# Mutating a minibinder against a Sediminispirochaeta response regulator

The target is a response regulator receiver protein from Sediminispirochaeta, possibly just one domain of it.

Target sequence: MSTILVIDDNDSYRAMLTMFLTEKEFMVIQADNGKSGWKLLHNQKPNLVILDIVMPDQEGIETLIQLRKEYPRLPVIAISGGGKIGPDNYLKLAKAFGADETFEKPVSNTVLLSAIRTLLEP

The site combines a hydrophobic helical surface with neighbouring loops, and the 89-residue minibinder meets it with helices 1 and 4.

Starting binder: NELNEENAFTVILLVNILLRMAPDVDREKLEEIRRQLEEAEDNEDLLDAVEDFIDLLEDALKKGIDIDLTRSTLKIAREIEREVKEEMQ

A model of the two together, with the target as the first chain:
């Protein structure tokens, strides 16, 4: 059973993703900020991370940078809802800093599930 | 001509990331580049700041400072430089 860590400060969206992925028989662990997500990553060793890169004080991008530094093989899907630099620029940053897939919020459940399954393939 | 505010803010975001995560990169120059960006009134000002940022990143990379972060940041800065130059034509 694969474990997915969802890091997103939007409680409603994070809960929706958790319900969807649990229904698809993934183990889901959740964090609402980069610091707590980082702690869970070390303690629980998830198989994939879904990361909202538009979190306060560039916390999402910094989490991605640190994640790539410490866990270079761990798949990361970056999602973005916008912000001051716009969704396109956030997704460019995420790709440049090593996200394996990038999506603008809201991402369709079908697209997200397909990306997860592809990235979890050996 | 008109300032591309999204690109200006993107470079400010990159400077702030370096200030927090790359302590060996020249902090005084980073702060000066941030001031240039905050005071920028048009794309000509933005381009000047981005070119200074690129020079700083190239120097940091030659010195081996935070190689992966520096290299990734430099790639983004060069993409922004190209976009701003195209907008000015």
């Amino acid at each position: 059973m694969s474990t997915i860590l969802v890091i997103d400060d939007n409680d409603s969206y994070r809960a929706m993703l958790t319900m969807f992925l649990t229904e698809k028989e993934f183990m889901v662990i959740q964090a609402d900020n980069g610091k707590s997500g980082w702690k869970l990553l070390h303690n629980q060793k998830p198989n994939l991370v879904i990361l909202d890169i538009v979190m306060p004080d560039q916390e999402g991008i910094e989490t991605l940078i640190q994640l790539r530094k410490e866990y270079p093989r761990l798949p990361v899907i970056a999602i973005s809802g916008g912000g001051k630099i716009g969704p396109d620029n956030y997704l460019k940053l995420a790709k440049a800093f090593g996200a394996d897939e990038t999506f603008e919020k809201p991402v369709s459940n079908t697209v997200l599930l397909s990306a997860i399954r592809t990235l979890l393939e050996p | 001509n008109e300032l591309n505010e999204e690109n200006a803010f993107t470079v400010i975001l990159l400077v702030n990331i370096l200030l927090r995560m790359a302590p060996d990169v020249d902090r005084e120059k980073l702060e000066e580049i941030r001031r240039q960006l905050e005071e920028a009134e048009d794309n000509e000002d933005l381009l000047d700041a981005v070119e200074d940022f690129i020079d700083l990143l190239e120097d940091a990379l030659k010195k081996g400072i935070d190689i992966d972060l520096t290299r990734s940041t430099l790639k983004i800065a060069r993409e922004i430089e190209r976009e701003v130059k195209e907008e000015m034509q």

Target I61, I65, L93, A96 and F97 form the nonpolar patch, with charged E62 and K92 alongside and Q58, K84 and I85 in loops. All structures and binding effects here are computed predictions, not measurements. Each round tests a binder mutation against the baseline, the best design so far, and only improvements carry forward.

## Round 1: F9L

Binder F9, on helix 1, rests against target K84. With leucine here, the design outperforms the start in silico, so F9L joins the baseline.

L9 still touches K84. Binder E6, N7 and T10 now engage target N89, partly through hydrogen bonds, while T10 leaves target L93 and binder L13 leaves target Y90. The smaller side chain may let the helix settle toward N89.

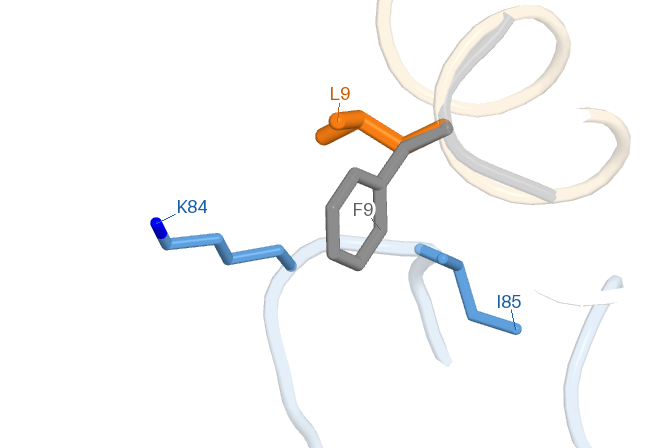
F9L beside target K84 and I85, with the old side chain gray, the new one orange and target residues blue. The close-ups each come from a single predicted structure, whose polar contacts are dashed; the discussion ignores those that don't recur across predictions.

## Round 2: E6L

Binder E6 touches target I85, and its backbone hydrogen-bonds to target N89. Leucine is predicted to be tolerated, leaving the baseline unchanged.

L6 keeps I85, but several N89 contacts disappear. Added hydrophobicity apparently buys little here.

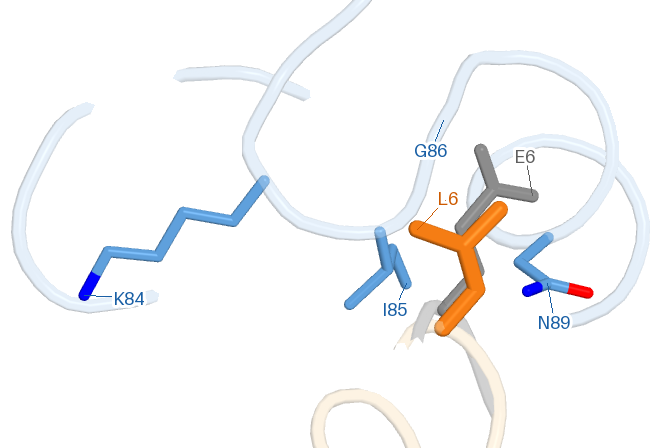
E6L with target K84, I85, G86 and N89.

## Round 3: L69I

On helix 4, binder L69 lies against target I65 and F97. Isoleucine performs about equally in silico.

I69 retains only I65, suggesting that this position's contact with F97 is dispensable.

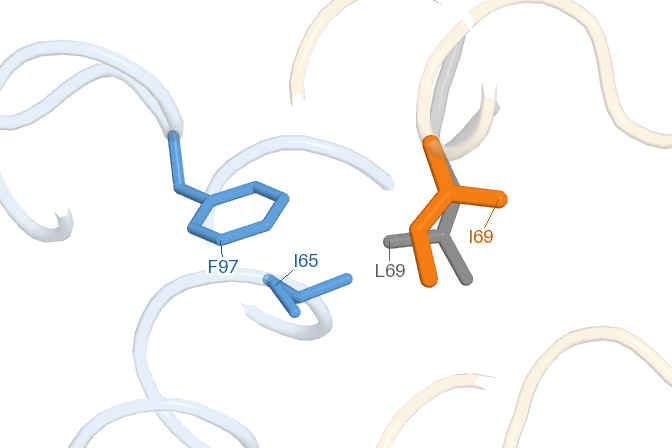
L69I beside target I65 and F97.

## Round 4: L13F

Binder L13 contacts target Q58 and L93. Phenylalanine is predicted to be damaging, so leucine stays.

F13 adds target I61 and Y90 and a backbone hydrogen bond to Q58, yet binder E6, N7 and T10 lose contacts with target N89. The ring may gain its new partners by displacing the helix.

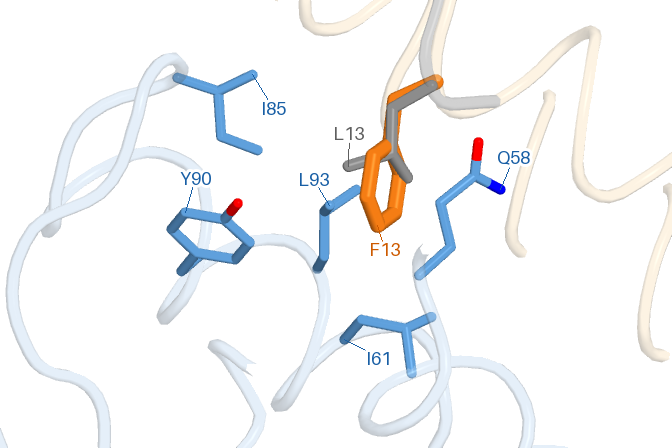
L13F among target Q58, I61, I85, Y90 and L93.

## Round 5: T10V

Binder T10 sits against target I85 and N89, hydrogen-bonding to the latter. Valine makes no clear difference to predicted binding.

V10 preserves the packing but lacks the hydroxyl, and the N89 hydrogen bonds from binder positions 6, 7 and 10 vanish. Those bonds alone therefore seem insufficient to explain the earlier outcomes.

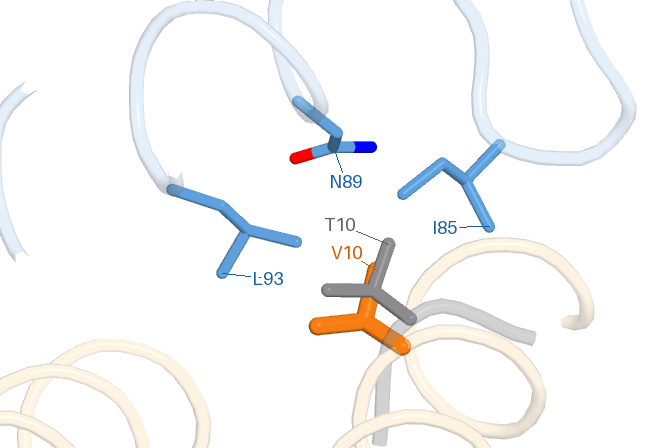
T10V with target I85, N89 and L93.

## Round 6: L9P

Binder L9, which leans on target K84, becomes proline. This variant underperforms in silico and is dropped.

P9 still reaches K84, but binder N7 and T10 lose their hydrogen bonds to target N89. Proline lacks a backbone amide hydrogen and probably distorts helix 1.

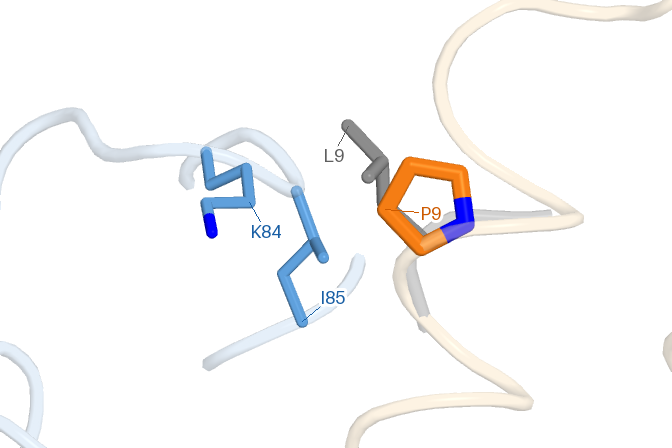
L9P beside target K84 and I85.

## Round 7: E6R

Arginine reverses the charge of binder E6, which contacts target I85 and N89. The swap is predicted to be tolerated, without benefit.

R6 touches target I85 and G86 but gives up the backbone bond to N89. Charge seems unimportant here.

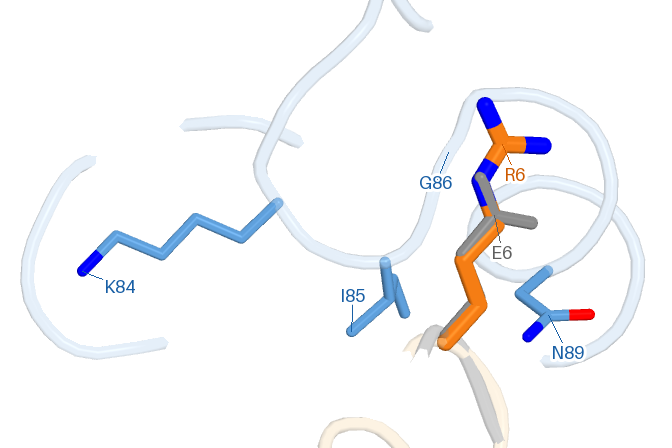
E6R with target K84, I85, G86 and N89.

## Round 8: K85E

Binder K85, on helix 4, has no lasting contact with the target. Glutamate matches the baseline in silico.

E85 finds no steady partner either, which probably explains the indifference, despite some shifts in helix 1 packing.

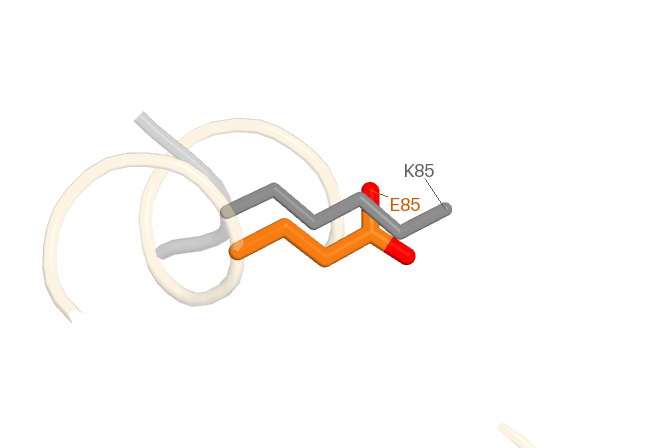
Binder mutation K85E, with no target residue near enough to draw.

## Round 9: E79Q

Binder E79, also on helix 4, only grazes target K92. Removing its charge with glutamine is predicted to be neutral.

Q79 stays just as peripheral, so any attraction between E79 and that lysine likely contributes little.

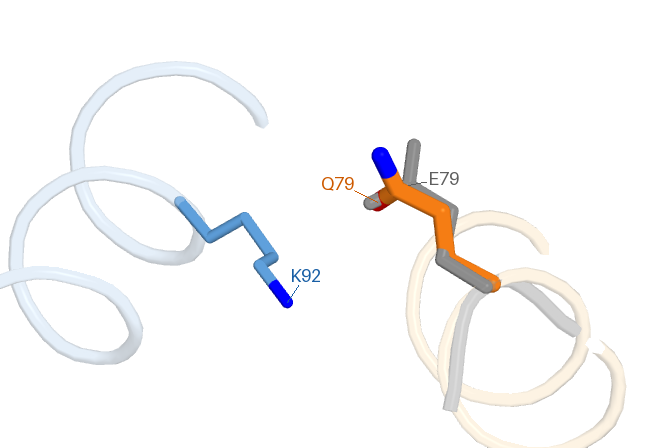
E79Q near target K92.

## Round 10: L69F

An aromatic ring replaces binder L69 against target I65 and F97. The result underperforms the baseline in silico.

F69 keeps both partners, while helix 1 loses some contact with target N89. Since isoleucine is tolerated, excess bulk that shifts the binder is a plausible cause.

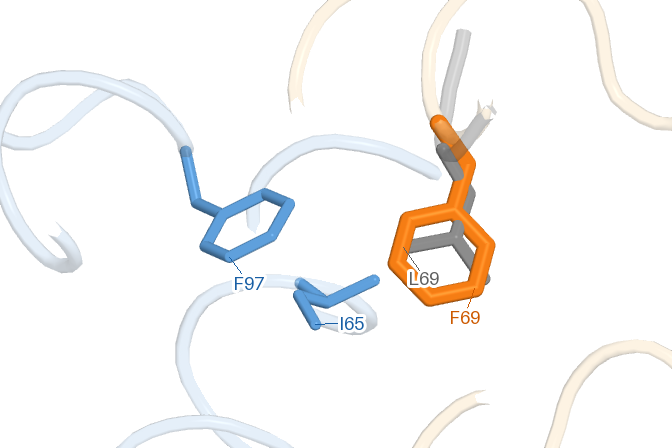
L69F beside target I65 and F97.

## Round 11: I76V

Binder I76, on helix 4, nestles against target L93, A96 and F97. Trimming it to valine is predicted to be advantageous, and the baseline now carries F9L and I76V.

V76 touches target K92 and L93, leaving A96 and F97, and binder T10 regains L93. A shorter side chain may let both helices seat better around that leucine.

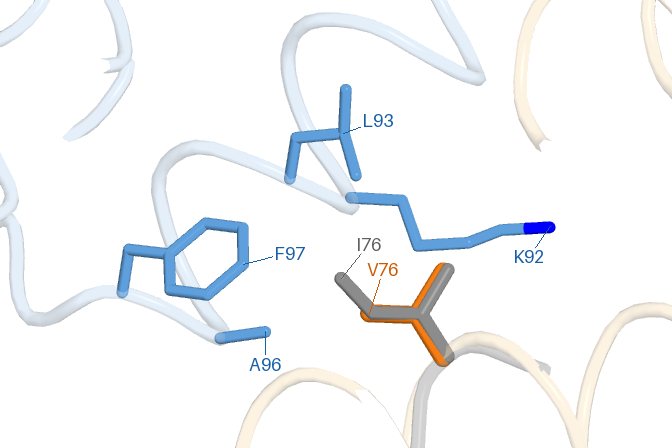
I76V among target K92, L93, A96 and F97.

## Round 12: E6S

In the new baseline, binder E6 still meets target I85 and N89. Serine comes out level in silico.

S6 hydrogen-bonds to N89 and the I85 backbone, perhaps compensating for the packing it loses.

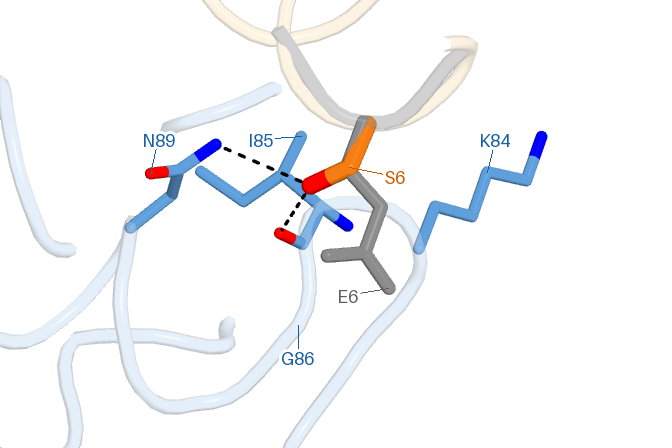
E6S with target K84, I85, G86 and N89.

## Round 13: E6Y

Tyrosine puts a large ring where binder E6 contacts target I85 and N89. It is predicted to be tolerated, and glutamate stays.

Y6 spreads across target K84, I85 and G86 and keeps the backbone bond to N89. Covering more of this loop apparently adds little.

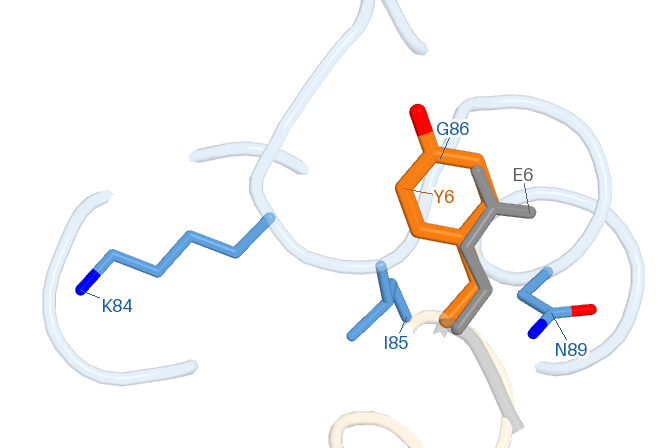
E6Y with target K84, I85, G86 and N89.

## Round 14: E6T

Binder E6, next to target I85 and N89, becomes the short, branched threonine. Computed binding is essentially unchanged.

T6 holds I85 without the N89 bond, again suggesting a permissive position.

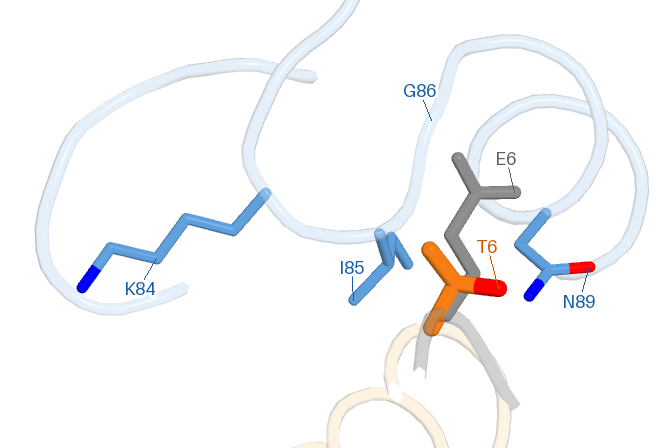
E6T with target K84, I85, G86 and N89.

## Round 15: E79S

Binder E79 now rests against target K92. Serine neither outperforms nor underperforms it in silico.

S79 hydrogen-bonds to K92 instead. That may be an even trade, or the position may simply matter little.

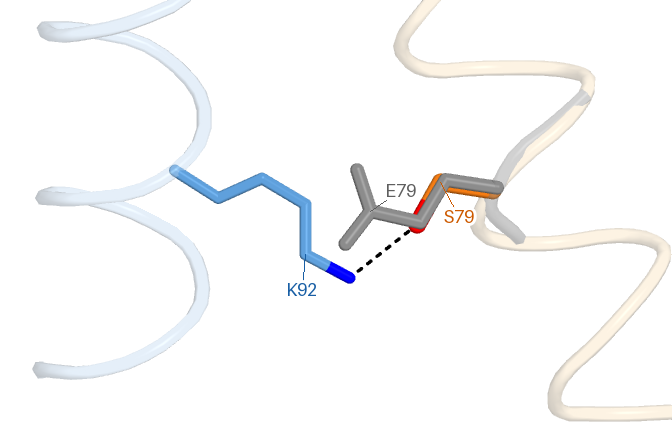
E79S near target K92.

## Round 16: L14P

Binder L14, within helix 1, lies on target L93 and F97. Proline is predicted to be severely damaging and is not kept.

P14 only brushes L93 and loses F97, while binder L9 and L13 pick up target I85. The likely cost is both lost hydrophobic packing and a disrupted helix, which this mutation cannot separate.

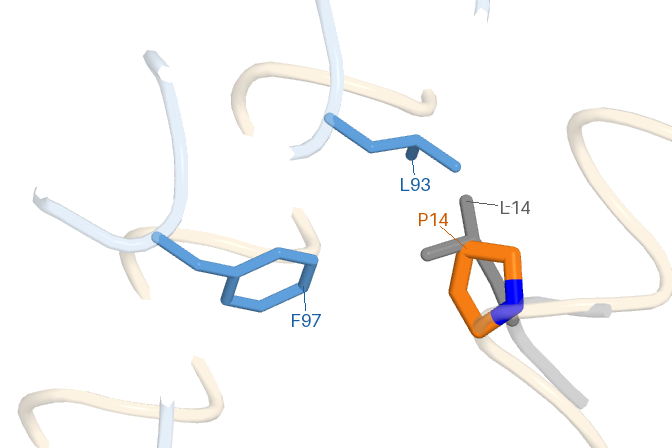
L14P beside target L93 and F97.

## The resulting design: F9L and I76V

The best design carries F9L and I76V. It outperforms the start by a large margin in silico, and its interface is predicted with confidence.

Final binder: NELNEENALTVILLVNILLRMAPDVDREKLEEIRRQLEEAEDNEDLLDAVEDFIDLLEDALKKGIDIDLTRSTLKVAREIEREVKEEMQ

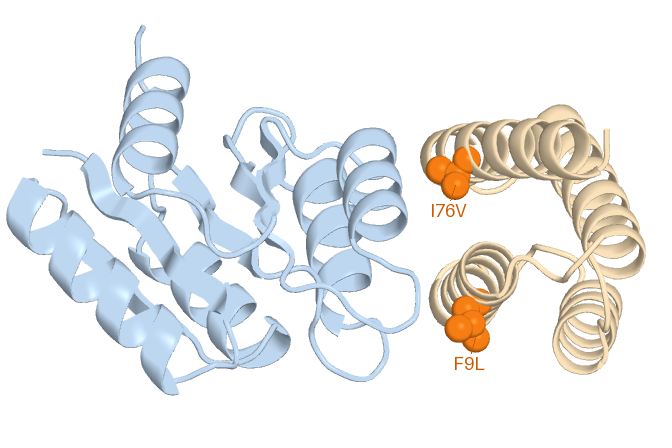
The final complex, with the target pale blue, the binder pale orange and the F9L and I76V side chains as orange spheres.

## What this target wants from a binder

The predictions favor intact helices presenting moderately sized nonpolar side chains. Binder L14, I17, M21, L69 and V76 cover the patch formed by target I61, I65, L93 and F97. Around it, binder R20 and E83 form salt bridges with target E62 and K92 respectively, and binder S72 hydrogen-bonds to the backbone of target A96. Binder positions 17, 20, 21, 72 and 83 are untested, so their roles rest on the modelled structure alone.

Fit appears to count for more than added contact. On the binder, the predictions prefer leucine to phenylalanine at 9 and valine to isoleucine at 76. They accept threonine or valine at 10 and leucine or isoleucine at 69, and are indifferent to the substitutions tried at 6, 79 and 85. They argue against phenylalanine at 13 or 69, and against proline in helix 1, at 9 and especially at 14.